# Fitting a nanobody to a DUF1798 domain-containing protein

The starting design is a 119-residue nanobody (VHH) that lies against a helical face of its target, a DUF1798 domain-containing protein from Bacillaceae. All structures here are predicted, and every binding outcome is computed from them rather than measured.

Target sequence: MEKQLKVLTEKLLDYNKQLLYISQQAQEQQKEPDFFKEVKPFADQVKQVVDEWKQLALLWVKKVRPKHIYEIQIETAGENIEKICVEAFYPSVPHRRIKQFCRSIEYTLLLIEERLEESVQQ

Starting design: QLQLVESGGGLVQPGGSLRLSCEASGSTSNIRAMAWYRQAPGKQRELVAWISNLRYILYADSVKGRFTISRDNAKNTVYLQMNSLRPEDTAIYYCAAEARRSESLLLHWGKGTPVTVSS

A model of the two together, with the target as the first chain:
């Protein structure tokens, strides 16, 4: 459980980095994306990882009760990743909005990793 | 302290190749990704290539198909193979490492290695 949760959390951190870059490129290029060739394949890929991550993270929170991590933070991070994995491609979405979501998501993901490391030491 | 040392820069003709290396030393255990950025005169520093511990890779659109990033985790070293170089690739190339620190990712920078593409 915890080993797989760590792997999925790392994958989402990598996607978070990608979303920042995608958003920056959309703002610089001011070009509408191709939904079926660019947006949908990426969003579908991210959704697969988010669904598995959320399932394991919620179970882990319920069983382990890690310090200062609650179910609402897991739910919120999942919703936000799925939302911005589409929004980031569009130049009409300001880069600052994507950055704000990515910072919040990053905080939750890094907190999970810290608690997983503490669990191993005990 | 985390330290990054770049090498491999120089002068090369258009169409030529260079291979950049960056070795990380010191507090390397929290590194989760390494990258190359570049800064041309009068321009902002921009991402060139990025590689995570999970081997996910990002390239800037301007270098896709010409540049390849790779990583030797045993040596904490990242490489940038630059092929089909163009004058617009002229810049100072900086190695960067993203390191985890509590609930934050901190970006650490090397001193840079200059690359000049000119006939």

Residues are numbered sequentially along each chain, without an antibody numbering scheme.

The binder's CDR2 loop follows the target from E10 to Q18. Binder W50 rests on target D14 and K17, binder S52 hydrogen-bonds to D14, and binder L54, Y56 and L58 line the same stretch. From CDR1, binder R32 forms salt bridges with target E10 and D14. In the binder's framework, L47 meets target Y21 and D61 hydrogen-bonds to target Q29.

CDR3 pairs its E98 with target K17 and extends over a second patch. There, binder R100, E103 and L105 cover the hydrophobic target residues Y107, L110 and L111, which are bordered by glutamates.

Each mutant is made from, and compared with, the baseline: the best design so far, initially the starting design.

## The acidic surfaces facing CDR2 and CDR3

Consider mutant 1, with binder edits L54D and R100S. Does it raise, lower or preserve predicted binding?

Result: It lowers it sharply. In the baseline, binder L54 lies against target E10 and K11, while binder R100 rests on target L110 and forms salt bridges with E113 and E117. The mutant cannot be placed reliably on the target. An acid near target E10 and the loss of the arginine's charge are both plausible causes, and this pair does not separate them.

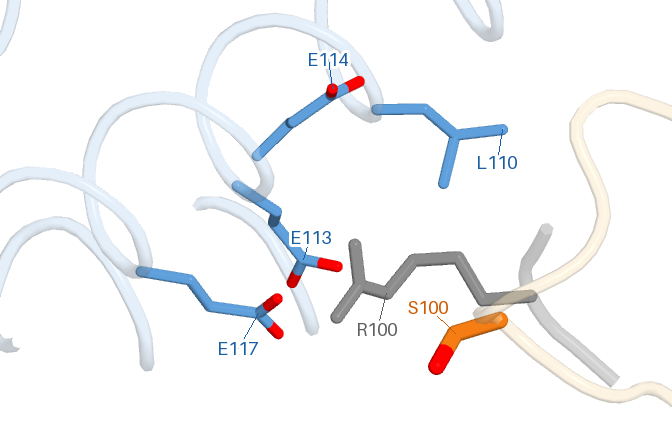
Binder edit R100S, overlaid on the baseline pose, with the old side chain gray, the new one orange and target L110, E113, E114 and E117 blue. Dashes in these pictures mark polar contacts in a single prediction; some don't hold up in repeat predictions, and the text doesn't count them.

Suppose mutant 2 swaps in S52N. Would that be an upgrade for predicted binding?

Result: No, a large downgrade. Binder S52 hydrogen-bonds to target D14, and with asparagine no dependable bound arrangement emerges. Asparagine can also form hydrogen bonds, so the site probably depends on serine's small size and short reach.

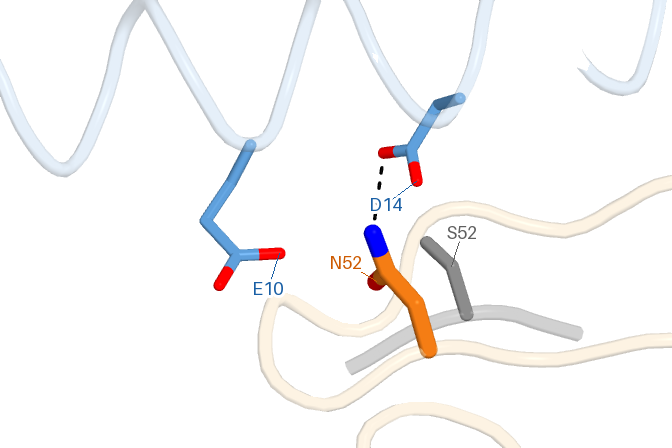
Binder edit S52N beside target E10 and D14.

Does mutant 3, R100E, gain or lose predicted affinity relative to the baseline?

Result: It loses a great deal. Binder R100 pairs with target E113 and E117, and the edit puts a negative charge in its place. Repulsion is a natural explanation, although the mutant's position is too uncertain to show new contacts.

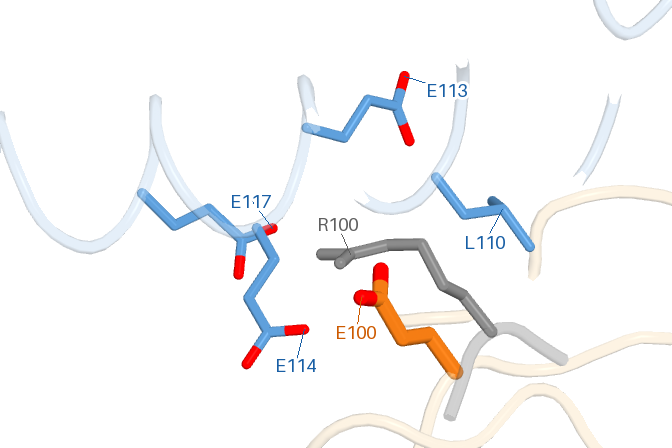
Binder edit R100E, overlaid on the baseline pose, with target L110, E113, E114 and E117.

Is mutant 4, W50Q with S52H, harmful or helpful to the modelled complex?

Result: Very harmful. The baseline lays binder W50 across target D14 and K17, with binder S52 bonded to D14. The mutant finds no convincing fit. Glutamine lacks tryptophan's broad ring and histidine is much bulkier than serine, so either edit could disturb this spot.

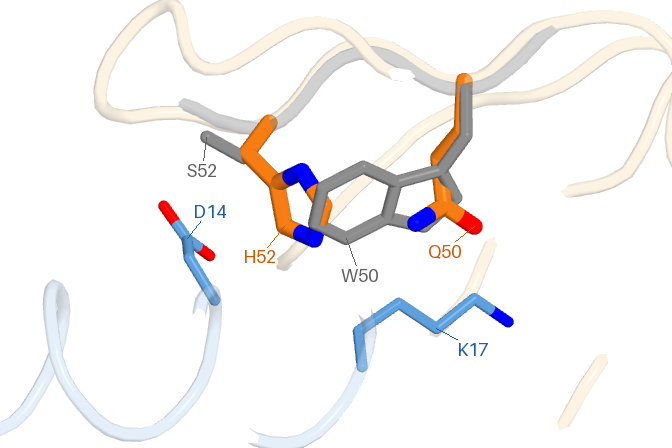
Binder edits W50Q and S52H, overlaid on the baseline pose, with target D14 and K17.

## CDR3 and the patch around target L110

Consider mutant 5, Y59A with L105Y. Does predicted binding rise, fall or hold?

Result: It falls steeply. Binder Y59 only grazes target Y21, whereas binder L105 sits against target E106 and L110. The mutant has no trustworthy pose. Crowding by the larger tyrosine at 105 is one possibility, but removing the ring at 59 may also matter.

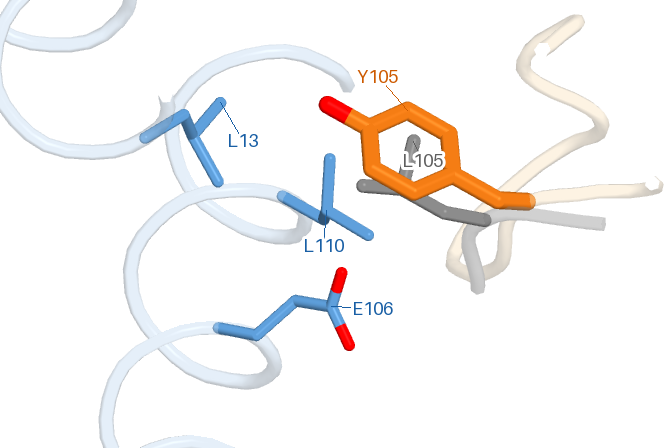
Binder edit L105Y near target L13, E106 and L110.

Suppose mutant 6 brings in Y56Q and L105W. Is that a predicted upgrade?

Result: No, a large downgrade. Binder Q56 keeps the tyrosine's contact with target D14 and its hydrogen bond to Q18, but no longer packs against Q18. Binder W105 gives up the leucine's contacts with target E106 and L110 and merely brushes L20. Elsewhere, binder R32 loses its salt bridge to target E10, and binder E103 leaves target L111 and E114. This suggests that tryptophan fits poorly, though its effect is not isolated.

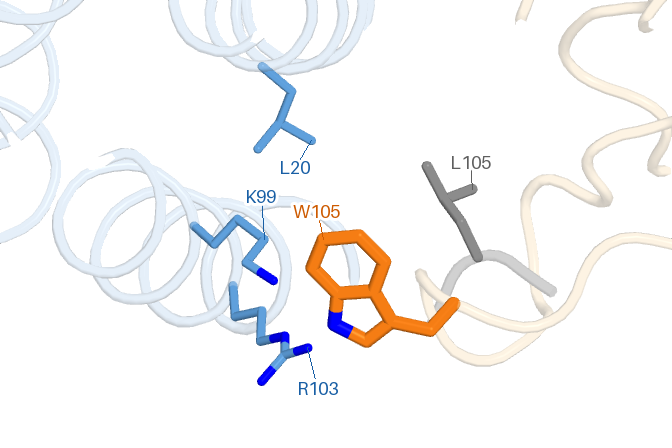
Binder edit L105W, with the earlier binder overlaid on the new pose, near target L20, K99 and R103.

Would you expect mutant 7, E103V, to lose or gain affinity?

Result: It gains predicted affinity and becomes the baseline. Binder E103 touches target Y107 and L111 but holds its negative charge close to target E114. Valine keeps those hydrophobic contacts and adds target L110, while binder S102 gains a hydrogen bond to E114. The benefit probably combines relief from repulsion with a better match to a nonpolar surface.

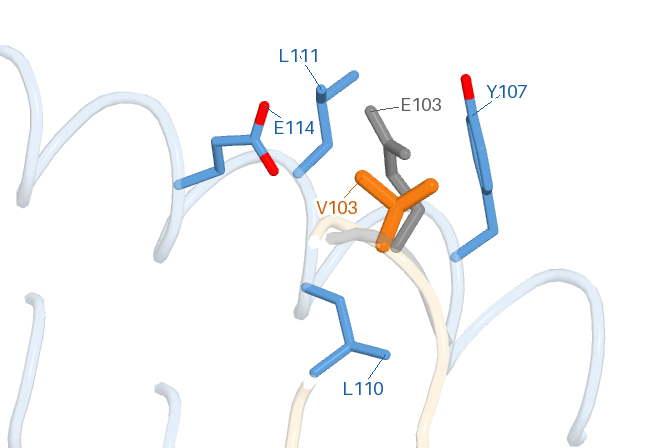
Binder edit E103V among target Y107, L110, L111 and E114.

Is mutant 8, L54D with R100K, harmful or helpful to the predicted complex?

Result: Strongly harmful. In this baseline, binder R100 lies against target L110 and E113 and forms salt bridges with E113, E114 and E117. Binder L54 still covers target E10 and K11. The mutant has no well-defined placement, so keeping a positive charge at 100 is not enough when aspartate is also introduced at 54.

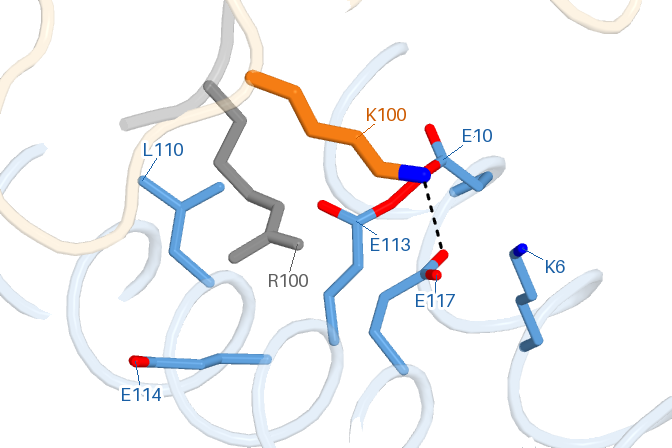
Binder edit R100K with target K6, E10, L110, E113, E114 and E117.

Consider mutant 9, L105P. Does it raise, lower or preserve computed binding?

Result: It lowers it greatly. Binder L105 nestles against target E106 and L110, and the proline version cannot be positioned with confidence. Proline has less reach and constrains the backbone, so it may both remove packing and reshape CDR3.

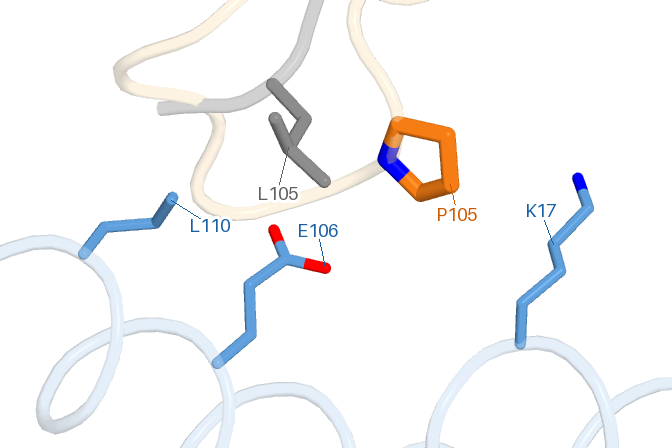
Binder edit L105P, overlaid on the baseline pose, with target K17, E106 and L110.

## Target Q18 and Y21, and the glutamates beside CDR3

Suppose mutant 10 carries Y56R and L58I. Would predicted binding be upgraded?

Result: Yes, and both edits join V103 in the baseline. Binder Y56 packs against target Q18 and hydrogen-bonds to it. Arginine keeps a bond to Q18, adds one to target Y15, and lies along D14 and Y15. Binder I58 retains the leucine's contacts with target Q18 and Y21 and also reaches K17. Both positions gain partners, so either or both may be responsible.

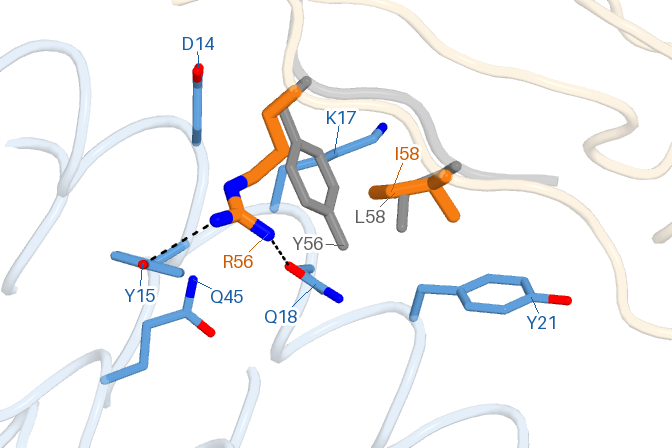
Binder edits Y56R and L58I with target D14, Y15, K17, Q18 and Y21.

Does mutant 11, R100K alone, lose or gain predicted affinity?

Result: It loses heavily. Binder R100 spans target L110 and pairs with E113 and E117, whereas the lysine mutant yields no reliable complex. The charge is unchanged, which suggests that arginine's longer reach and flat, hydrogen-bonding guanidinium group matter too.

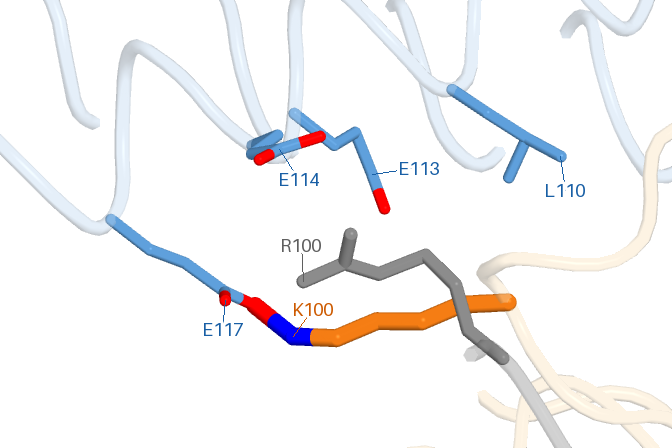
Binder edit R100K facing target L110, E113, E114 and E117.

Is I58S, in mutant 12, harmful or helpful to the modelled complex?

Result: Harmful, by a wide margin. Binder I58 fits against target K17, Q18 and Y21, and with serine the binder's placement becomes uncertain. A small polar side chain probably cannot cover the tyrosine ring and the nonpolar stems of its neighbours.

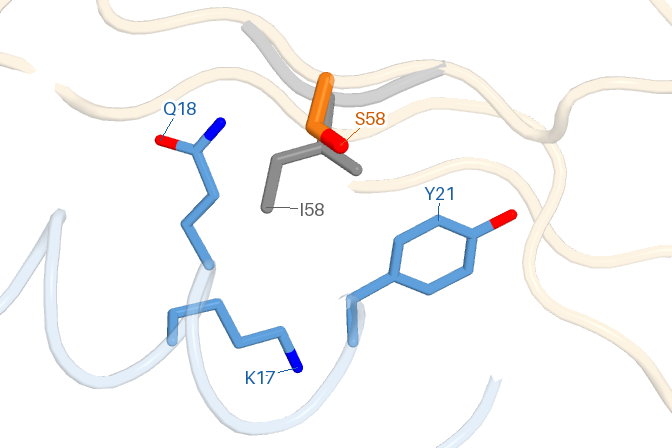
Binder edit I58S, overlaid on the baseline pose, with target K17, Q18 and Y21.

Consider mutant 13, I58N with Y59R. Is predicted binding raised, lowered or preserved?

Result: It is lowered severely. The edits replace binder I58, which covers target K17, Q18 and Y21, and binder Y59, which skims Y21. No credible pose remains from which to read new contacts. The outcome agrees with a need for nonpolar packing at 58, although R59 may contribute.

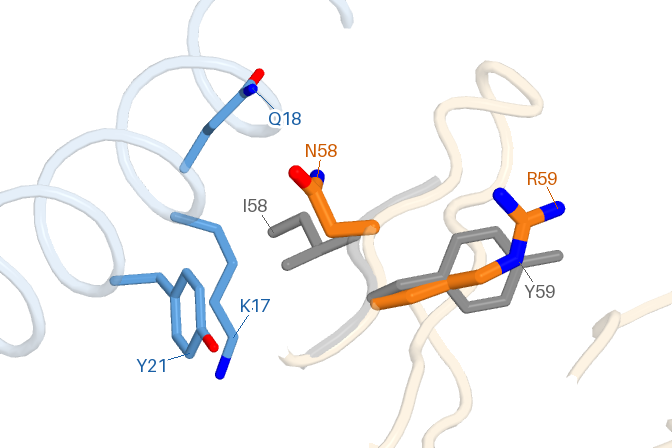
Binder edits I58N and Y59R, overlaid on the baseline pose, with target K17, Q18 and Y21.

Suppose mutant 14 combines R100K and V103P. Would that be an upgrade for computed binding?

Result: No, a major downgrade. The binder shifts on the target. Its K100 makes no stable contact where arginine engages target L110, E113 and E117. Its P103 only grazes target E106 and L110, where valine covers Y107, L110 and L111. Binder R32 also loses its bonds to target E10, and binder L105 leaves target E106. R100K is already very damaging alone, so proline's share is unknown.

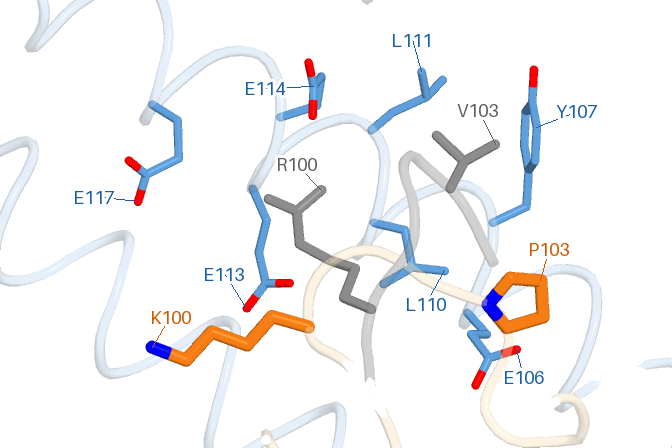
Binder edits R100K and V103P with target E106, Y107, L110, L111, E113, E114 and E117.

## Around target D14 and across to E114

Is mutant 15, R56T with Y59L, expected to lose or gain affinity?

Result: It gains predicted affinity, and both edits enter the baseline. Binder T56 gives up the arginine's hydrogen bonds to target Y15 and Q18, but bonds to D14 and sits against D14 and Q18. Binder L59, like the tyrosine before it, hardly meets target Y21. A short hydroxyl-bearing side chain may suit the target's aspartate, but the two edits are not tested separately.

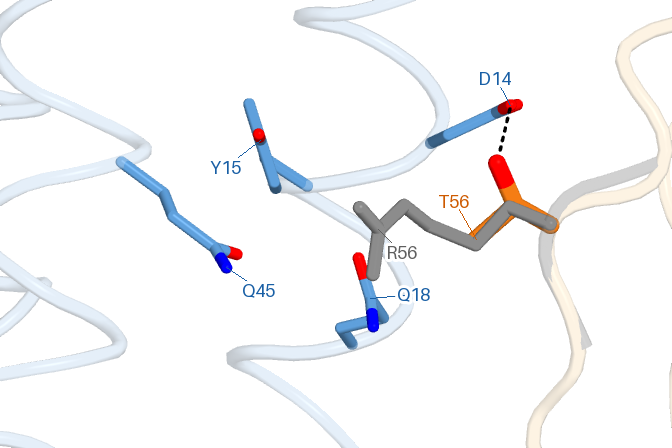
Binder edit R56T near target D14, Y15, Q18 and Q45.

Is mutant 16, I58F, harmful or helpful to the predicted complex?

Result: Harmful, though less drastically than serine at this position. Binder F58 keeps target Y21 and reaches I22, but loses the isoleucine's packing against K17 and Q18. Binder W50 gains contact with target Y21, and the backbones of binder I57 and D61 bond to target Q18 and Q25, respectively. These additions do not compensate, which suggests that a compact aliphatic side chain fits better than a ring.

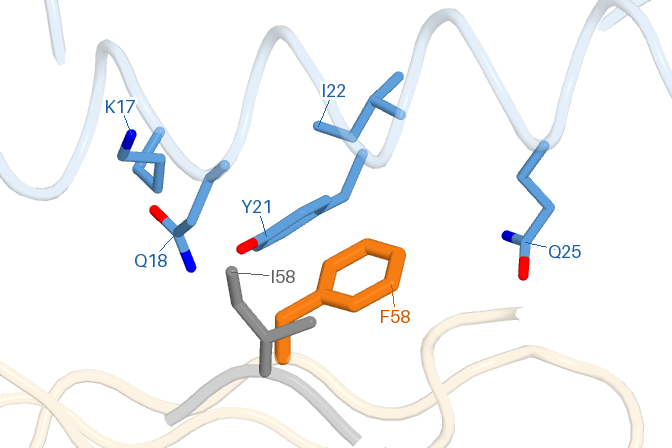
Binder edit I58F with target K17, Q18, Y21, I22 and Q25.

Consider mutant 17, R32Y with I57N. Does it raise, lower or preserve predicted binding?

Result: It lowers it sharply. Binder R32 forms a salt bridge with target E10 and leans on L13, while binder I57 has only a glancing contact with target Q18. The mutant does not settle into a clear pose. Losing the arginine's charge is a likely cause, but an effect of I57N on CDR2 cannot be excluded.

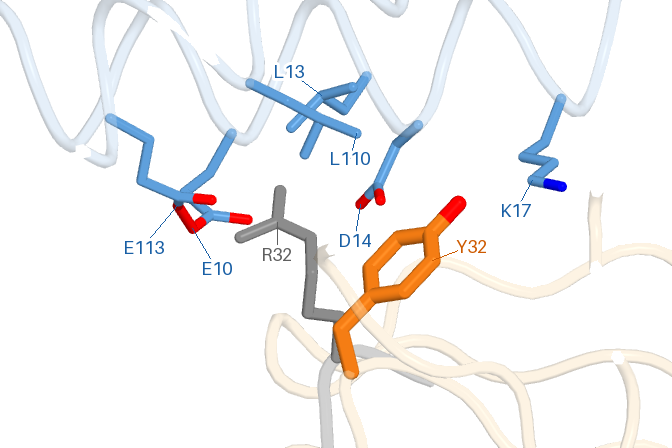
Binder edit R32Y with target E10, L13, D14, K17, L110 and E113.

Suppose mutant 18 swaps in T56V and S102R. Would that be a predicted upgrade?

Result: No, more of a wash, and the baseline stays. Binder V56 still touches target D14 but loses the threonine's hydrogen bond to it and the packing against Q18. Binder R102 replaces the serine's hydrogen bond to target E114 with a salt bridge, and binder R100 also pairs with E114. A loss and a gain may cancel, or both edits may matter little.

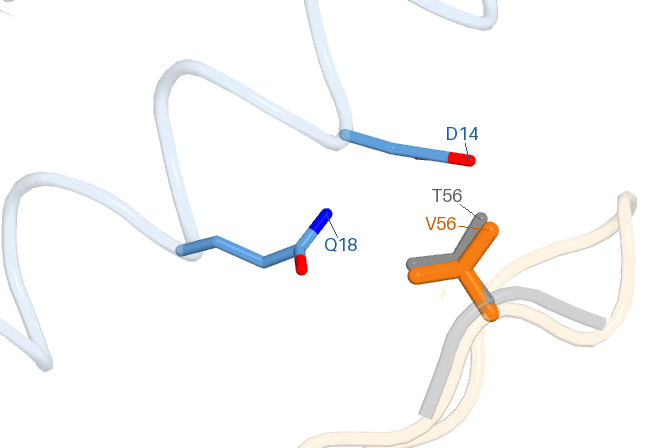
Binder edit T56V beside target D14 and Q18.

## The whole interface

Mutant 15 is the best design overall. It differs from the start by Y56T, L58I, Y59L and E103V. Its predicted binding is far better than the starting design's, and its interface is modelled with confidence.

Final design: QLQLVESGGGLVQPGGSLRLSCEASGSTSNIRAMAWYRQAPGKQRELVAWISNLRTIILADSVKGRFTISRDNAKNTVYLQMNSLRPEDTAIYYCAAEARRSVSLLLHWGKGTPVTVSS

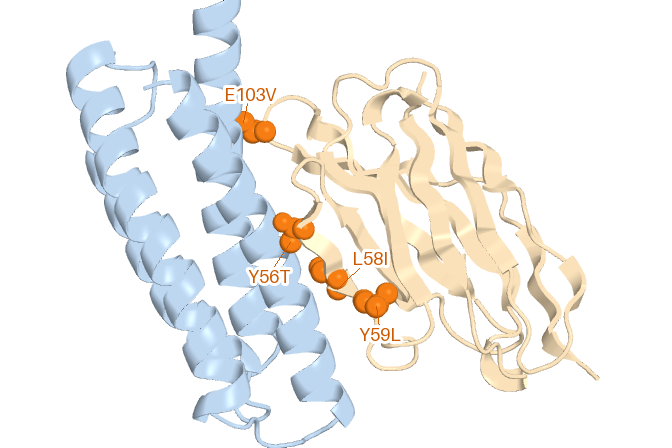
The final complex, with the target pale blue, the binder pale orange and the side chains that differ from the start as orange spheres.

Around target L110, the predictions favor nonpolar packing flanked by partners for the glutamates. That means valine at binder 103, leucine at 105 and specifically arginine at 100, which in the final model rests on target L110 and pairs with E117. Binder 102 can meet target E114 with serine, or with arginine as seen alongside T56V.

From target E10 to Y21, the predictions favor a small hydrogen-bond donor, serine, at binder 52 and a branched aliphatic residue such as isoleucine at 58. Binder R32, W50 and L54 supply charge and packing and appear worth keeping, although they are changed only in paired edits. Binder 56 accepts more variety, with threonine bonding to target D14 in the best design, and binder 59 makes little direct contact.

The predictions argue against acidic binder residues near the target's glutamates, lysine as a substitute at 100, larger side chains at 52, and polar or aromatic ones at 58. At binder 105 they disfavor proline and, less certainly, bulky rings.